The target is a DUF1566 domain-containing protein from Vibrio.

Target sequence: TATITVTPTGLLSGVTTGSTILTAKKDGITSNTVDVNVNMCSSLAGVCIDILYAGYDTVYANSPSKAFLDSIGGSAASGISNENDTHGPTGQFYTYTWDEANAVCDTYNTHSVGGLTNWRLATAAEMQSVFNTFGNMFTAHGWPTLYGYWTTTPNSDRYYTVRLYDGYAQSYTPNNTSYVSCISK

Starting nanobody, numbered sequentially like the target: QVQLVESGGGLVQAGGSLRLSCAASRRTLNLVMMAWFRQAPGKEREFVAKIYWLSGLATYGDSVKGRFTISRDKGKNTVYLQMDSLKPEDTAVYYCAASRYFSISLSEEAFDYWGQGTQVTVSS

Structure prediction before any mutation:
């Protein structure tokens, strides 16, 4: 059975997966039933994260949805992206300054995401390898790709991102916001 | 599609031991978590144990801690449940489950793939 919350204004939020039925009552009149299905992982905008194998001991995680990151206690994020099924699954994904992106990987270590404690931000070469191996990561694996993915590879006072929609690399100052993929080797 | 096949169930006396196996009959590099759940007659399905495929780290339900051990053999694509000090209340159908994704939830909805179950009956 699913668990949902309902705000005073009628906004629904899924808490656990499953299904439930919603009705409304006013002045003794009950509305028709509405089936509500809460899927934790019908897409990567839900309360889950992909741990993509890229070799025996190497895995990558997609940039976390708002729902997933909040489910593990959150991590500082300076922006938010609304993917709309063009470059990523419909839903909300945080965006991060470079420091915040590194902190996401530390947060994963604290919570043993995927049972692993050696998460870190990827290098540009590592992120490029993801694109070279799998192609457009939205169509291949349902990853959000509206923004590039931060890397540790510097370019003067900037750091490279790699856009996983098309493999394009571009560097930005660390106060810009972008996506994060943590890697475990 | 991943197919999960449980084996090793049966009838055992209280205090005895039993080892369940769950083989993934099709290989996938994306299995992240595997788990055992159980369902006693008239009760809801309950979490028994979970293992992270890559690291081998395990989590247990309170009612089985110290008595059950989950493990995996990556070469055989198989997860095991060693059940020791069995009690009549462990009688249930045991289900193997797997997920391609990580989630912190221990609920059955966090798992994408399910086996058909194997019966364990513990007699007094």
């Amino acid at each position: 059975t699913a668990t949902i919350t309902v705000t005073p204004t009628g906004l629904l939020s899924g808490v656990t997966t499953g299904s439930t039925i919603l009705t409304a009552k006013k002045d003794g009149i009950t509305s028709n039933t509405v089936d509500v299905n809460v899927n934790m992982c019908s897409s990567l905008a839900g309360v889950c994260i992909d741990i993509l194998y890229a070799g025996y001991d190497t895995v990558y995680a997609n940039s976390p949805s708002k729902a997933f990151l909040d489910s593990i206690g959150g991590s500082a994020a300076s922006g938010i992206s609304n993917e709309n099924d063009t470059h990523g699954p419909t839903g909300q994904f945080y965006t991060y300054t470079w420091d915040e992106a590194n902190a996401v990987c530390d947060t994963y270590n604290t919570h043993s995401v995927g049972g692993l404690t050696n998460w870190r931000l990827a290098t540009a070469a590592e992120m490029q390898s993801v694109f070279n191996t799998f192609g457009n990561m939205f169509t291949a694996h349902g990853w959000p790709t509206l923004y590039g993915y931060w890397t540790t590879t510097p370019n003067s006072d900037r750091y490279y991102t790699v856009r996983l929609y098309d493999g394009y690399a571009q560097s930005y100052t660390p106060n810009n916001t972008s996506y994060v993929s943590c890697i475990s080797k | 599609q991943v197919q999960l096949v449980e084996s090793g169930g049966g009838l055992v006396q209280a205090g005895g031991s039993l080892r369940l196996s769950c083989a993934a009959s099709r290989r996938t590099l994306n299995l992240v978590m595997m788990a055992w759940f159980r369902q006693a007659p008239g009760k809801e399905r309950e979490f028994v144990a979970k293992i992270y495929w890559l690291s081998g780290l395990a989590t247990y339900g309170d009612s089985v801690k110290g008595r059950f051990t989950i493990s995996r053999d990556k070469g055989k694509n198989t997860v095991y449940l060693q059940m020791d000090s069995l009690k009549p209340e462990d009688t249930a159908v045991y289900y193997c489950a797997a997920s391609r994704y990580f989630s912190i939830s221990l609920s059955e909805e966090a798992f994408d793939y399910w086996g058909q179950g194997t019966q364990v009956t513990v007699s007094s």

All structures and binding effects described here are predicted by computation, not measured experimentally.

## Trial 1: L31V+F102R+S105K

The starting nanobody is the first template, the design to beat. Its L31 (CDR1) makes a backbone hydrogen bond to target Y53. In CDR3, S105 touches target M40, while F102 bonds backbone to backbone with target I49 and packs against I49, I51, F68, V113 and G114. What does L31V+F102R+S105K do?

Prediction: Affinity falls sharply, and no reliable pose emerges. A charge in F102's hydrophobic pocket is a plausible cause, though the three changes cannot be separated.

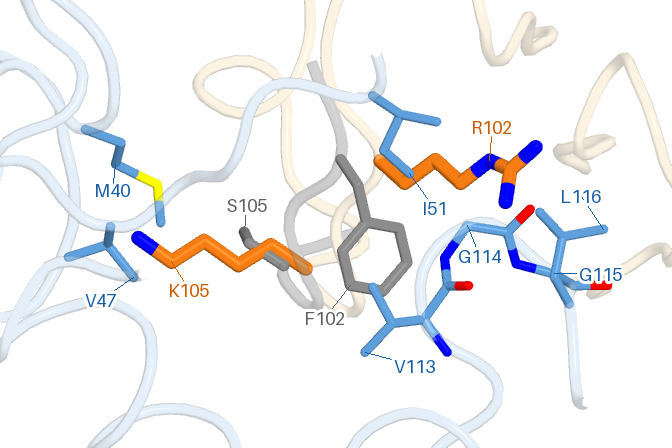
F102R and S105K, overlaid on the earlier pose near target M40, I51 and V113, with old side chains gray, new ones orange and target residues blue. Each close-up shows one of several predicted models, with close polar atoms joined by dashes; the description keeps to bonds found in a majority of the models.

## Trial 2: Y52N

Nanobody Y52, in CDR2, lies against target G114 and G115. Can the smaller, polar side chain of Y52N take its place?

Prediction: The calculation strongly disfavors it and finds no dependable pose. Glycines leave the backbone exposed, and a flat ring probably covers it better than asparagine.

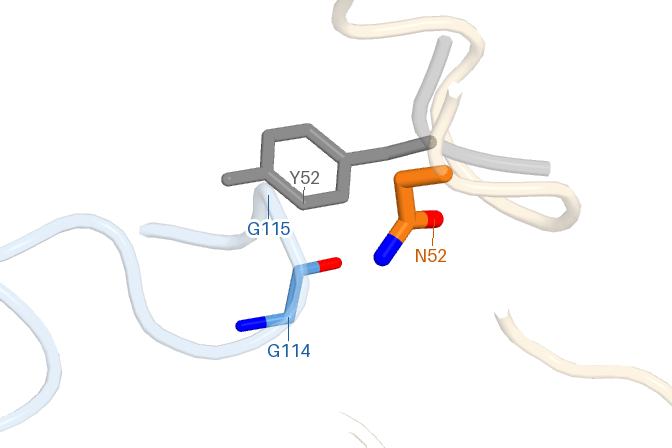
Y52N beside target G114 and G115.

## Trial 3: F102M

F102M puts a flexible hydrophobic chain where the ring meets target I49, I51, F68, V113 and G114. How does it compare?

Prediction: Affinity decreases. M102 keeps the backbone bond and most of the packing but loses target G114, suggesting that it fills the pocket less completely.

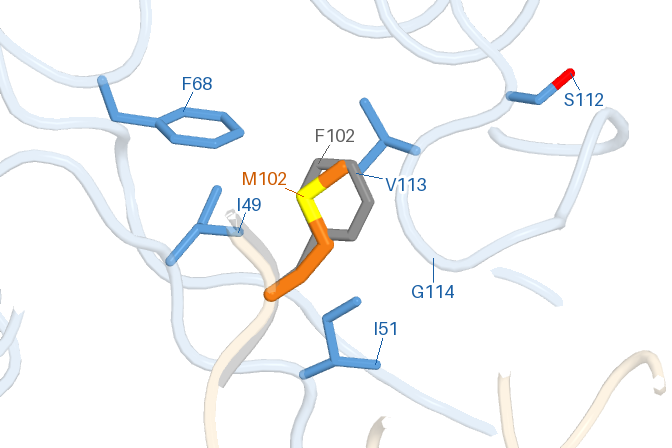
F102M among target I49, I51, F68, V113 and G114.

## Trial 4: F102L

What if F102L offers a branched hydrophobic side chain to the ring's pocket around target I49, I51 and F68?

Prediction: The effect is strongly negative, with no trustworthy pose. Hydrophobicity alone seems insufficient, so shape probably matters too.

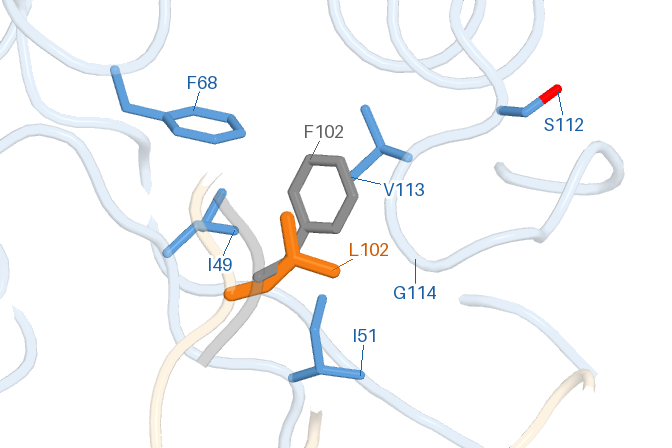
F102L near target I49, I51, F68 and V113.

## Trial 5: V32D

In CDR1, nanobody V32 rests on target I51. What follows when V32D makes this position acidic?

Prediction: The complex is greatly destabilized, and its pose becomes uncertain. Aspartate would likely have to shed water against an isoleucine that offers no polar partner.

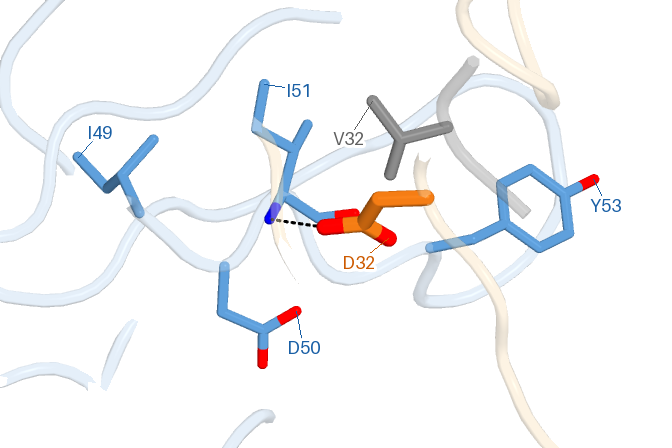
V32D near target I49, D50, I51 and Y53.

## Trial 6: F102N+I104Y+E109D

In CDR3, F102 occupies its pocket, I104 grazes target S71 and I72, and E109 touches target T17. How does F102N+I104Y+E109D fare?

Prediction: Affinity drops steeply, and the nanobody cannot be placed reliably. A small polar residue at 102 may be responsible, but either other change could contribute.

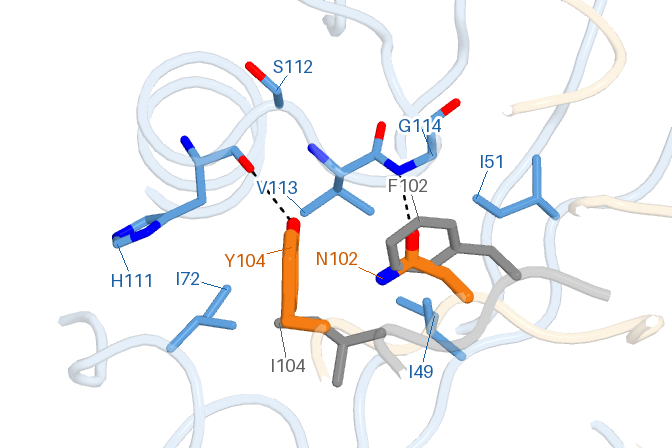
F102N and I104Y near target I49, I51, I72 and V113.

## Trial 7: F102T

F102T replaces the ring that touches target I49, I51, F68, V113 and G114 with a short, branched side chain bearing a hydroxyl. What is the effect?

Prediction: It is heavily disfavored, leaving no credible pose. Threonine is probably too small and polar for the pocket.

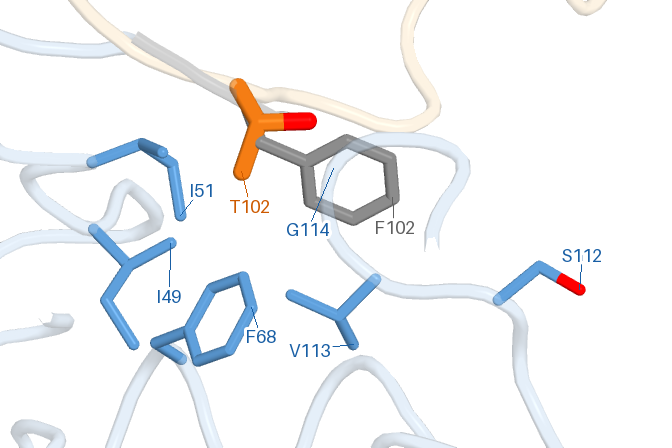
F102T near target I49, I51, F68 and V113.

## Trial 8: Y101R

Nanobody Y101, in CDR3, packs against target C41, L44, C48, I49 and D50. What happens when Y101R exchanges its ring for a long, positively charged chain?

Prediction: Affinity rises, and this design becomes the template. R101 keeps only target C41 and L44 as packing partners but adds a hydrogen bond to C41's backbone. That bond may explain the gain, since arginine can lay its stem on nonpolar groups while its tip donates hydrogen bonds. No salt bridge to target D50 appears.

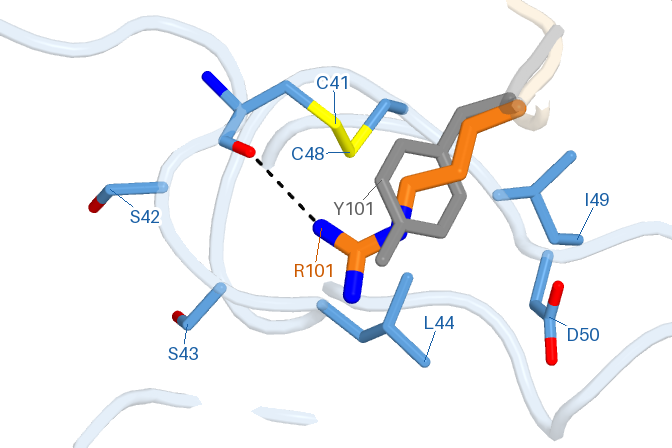
Y101R near target C41, L44, C48, I49 and D50.

## Trial 9: L29I+F102W+S105V

In the template, L29 brushes target Y53, F102 sits in its pocket, and S105 lightly touches target M40. What does L29I+F102W+S105V bring?

Prediction: The combined effect is negative. W102 keeps phenylalanine's contacts and adds target I72, and V105 packs on target G14 and M40. However, I29 has no persistent contact, and nanobody L54 loses target Y53 and V59. The bulkier side chains may shift the nanobody, though no single change can be blamed.

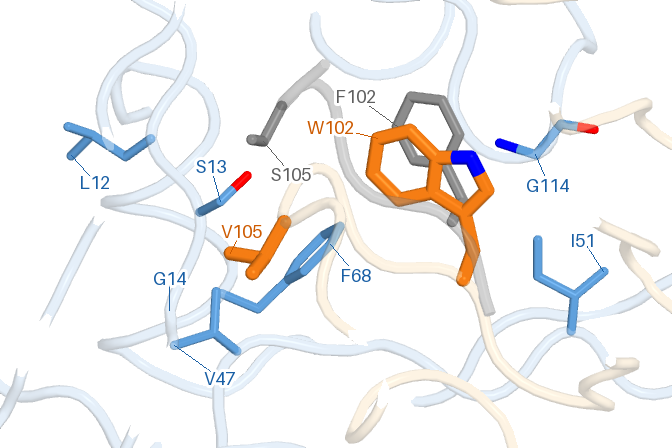
F102W and S105V near target G14, V47, I51 and F68.

## Trial 10: N30L+L31Y+R101L

Nanobody N30 packs on target Y53, and L31 makes a backbone hydrogen bond to it. R101 bonds to target C41 and touches C41 and L44. Where does N30L+L31Y+R101L lead?

Prediction: Affinity decreases greatly. Both CDR1 positions lose steady contact, and nanobody L54 leaves target L116. L101 packs on target C41, L44, C48 and D50 but lacks the hydrogen bond. These losses apparently outweigh a new salt bridge between nanobody R100 and target D50.

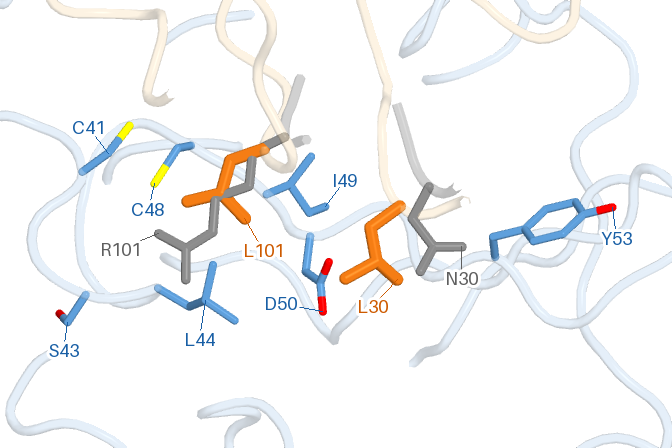
R101L and N30L near target C41, L44, D50 and Y53.

## Trial 11: L57M+F102S+S107D

Nanobody L57 (CDR2) skims target S112 and G115, S107 (CDR3) skims target M40, and F102 fills its pocket. How does the calculation treat L57M+F102S+S107D?

Prediction: It strongly disfavors the combination and settles on no convincing pose. Serine would leave the pocket largely empty, which fits the F102T result, although its share of the loss is unknown.

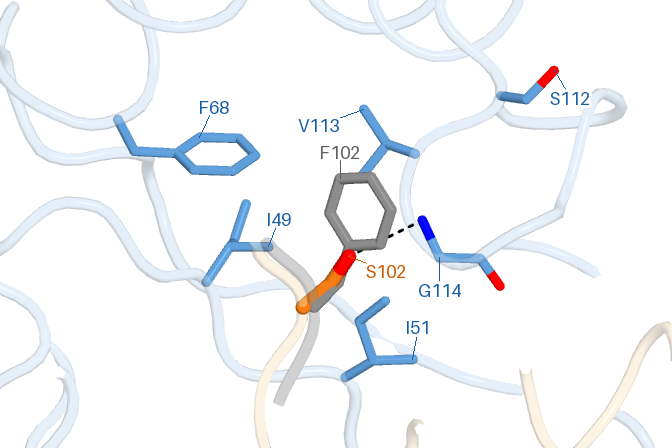
F102S near target I49, I51, F68 and V113.

## Trial 12: L54R

In CDR2, nanobody L54 packs against target Y53, V59 and L116, with target D57 nearby. Does L54R suit this neighborhood?

Prediction: The change destabilizes the complex. R54 hydrogen-bonds to the backbone of target D57 and touches D57 and L116, but gives up Y53 and V59. Here a new bond seems not to repay the lost hydrophobic packing.

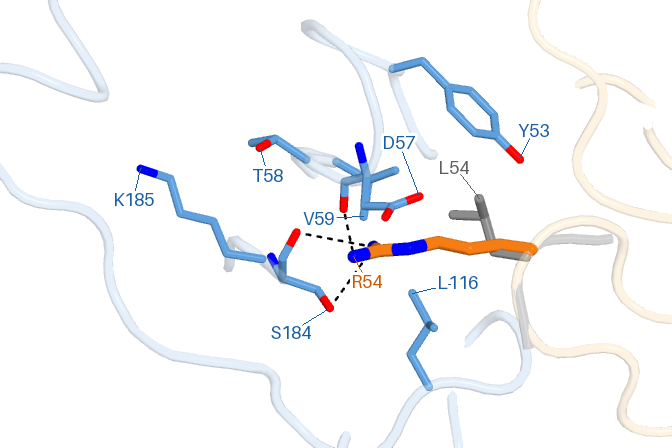
L54R near target Y53, D57, V59 and L116.

## Trial 13: S99A+E108P+E109G

In the template's CDR3, S99 and E108 have no steady target contact, and E109 just reaches target M40. What comes of S99A+E108P+E109G?

Prediction: Affinity increases, making this the new template. A99 and P108 also lack steady contacts, and G109 only grazes target V38, N39 and M40, so direct contacts do not explain the gain. Elsewhere, R101 adds packing on target C48 and I49, while L54 loses target V59. An altered loop shape or the removal of two negative charges might help, but no change is tested alone.

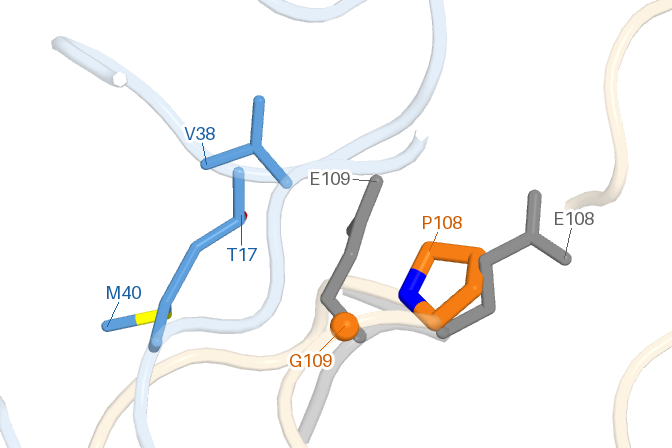
E109G and E108P near target T17, V38 and M40.

## Trial 14: S103W

Nanobody S103 hydrogen-bonds to the backbone of target V47 and touches C48. What happens when S103W introduces a large ring?

Prediction: Affinity falls. W103 packs on target T17, M40 and C41 but loses both of serine's contacts. Nanobody S105 also loses target M40, while L54 gains target D57. A small hydrogen-bonding side chain appears to fit here better than bulk does.

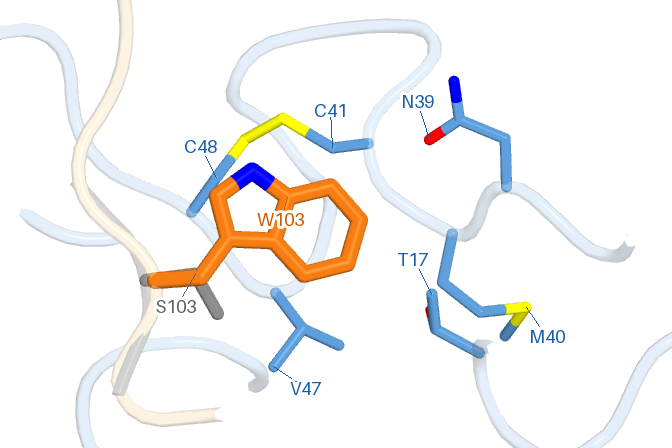
S103W near target T17, M40, C41, V47 and C48.

## Trial 15: F102L

F102 still contacts target I49, I51, F68, V113 and G114. How does F102L behave in the current template?

Prediction: The effect is negative, though less severe than in trial 4. L102 keeps the backbone bond to target I49 but packs only on I51. Nanobody R101 loses target I49 and S103 loses target C48, while L54 and S55 gain some packing. Leucine again seems to underfill the pocket.

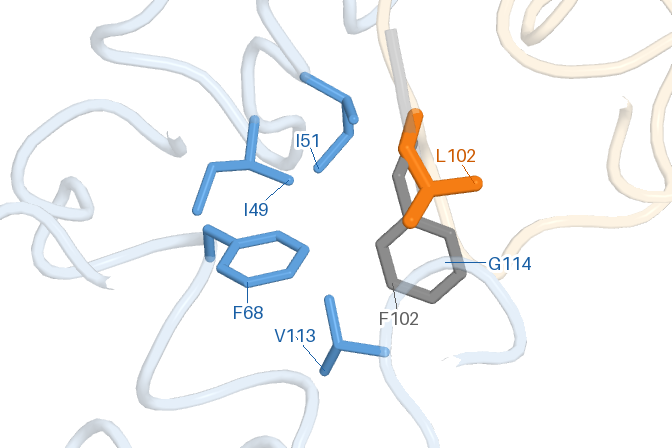
F102L among target I49, I51, F68, V113 and G114.

## What the predictions favor

The best design comes from trial 13 and carries S99A+Y101R+E108P+E109G. Its predicted affinity is far above that of the starting nanobody, and its interface is modelled with confidence.

Final sequence: QVQLVESGGGLVQAGGSLRLSCAASRRTLNLVMMAWFRQAPGKEREFVAKIYWLSGLATYGDSVKGRFTISRDKGKNTVYLQMDSLKPEDTAVYYCAAARRFSISLSPGAFDYWGQGTQVTVSS

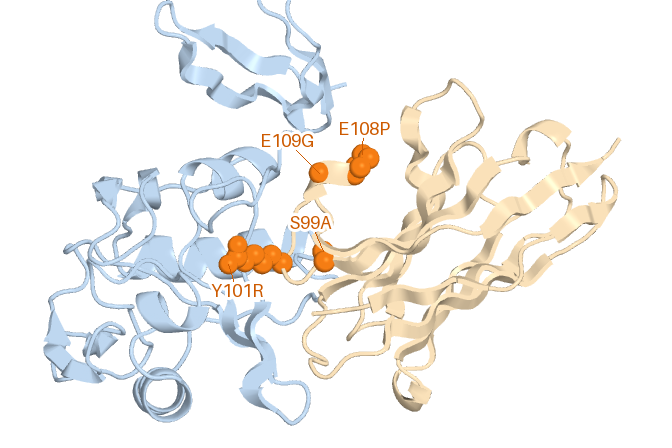
The final complex, with the target pale blue, the nanobody pale orange and side chains that differ from the start as orange spheres.

The predictions favor an interface centered on nanobody positions 101 to 103. Phenylalanine at 102 fills the pocket of target I49, I51, F68, V113 and G114 while pairing with I49's backbone. Every design replacing it is disfavored, although tryptophan and several polar residues appear only alongside other changes. Arginine at 101 and serine at 103 bond to the backbones of target C41 and V47, respectively.

Around this core, the calculation prefers a small hydrophobic side chain at nanobody 32 against target I51, an aromatic ring at 52 over target G114 and G115, and leucine at 54 near target Y53. The best design also keeps N30 on target Y53, S55 bonded to target G115, I104 on target S71 and I72, and S105 on target M40. A99, P108 and G109 are favored as a group.

The predictions argue against a smaller side chain at nanobody 52 or 102, aspartate at 32, arginine at 54 and bulk at 103. A new contact is no sure gain when it displaces an existing one.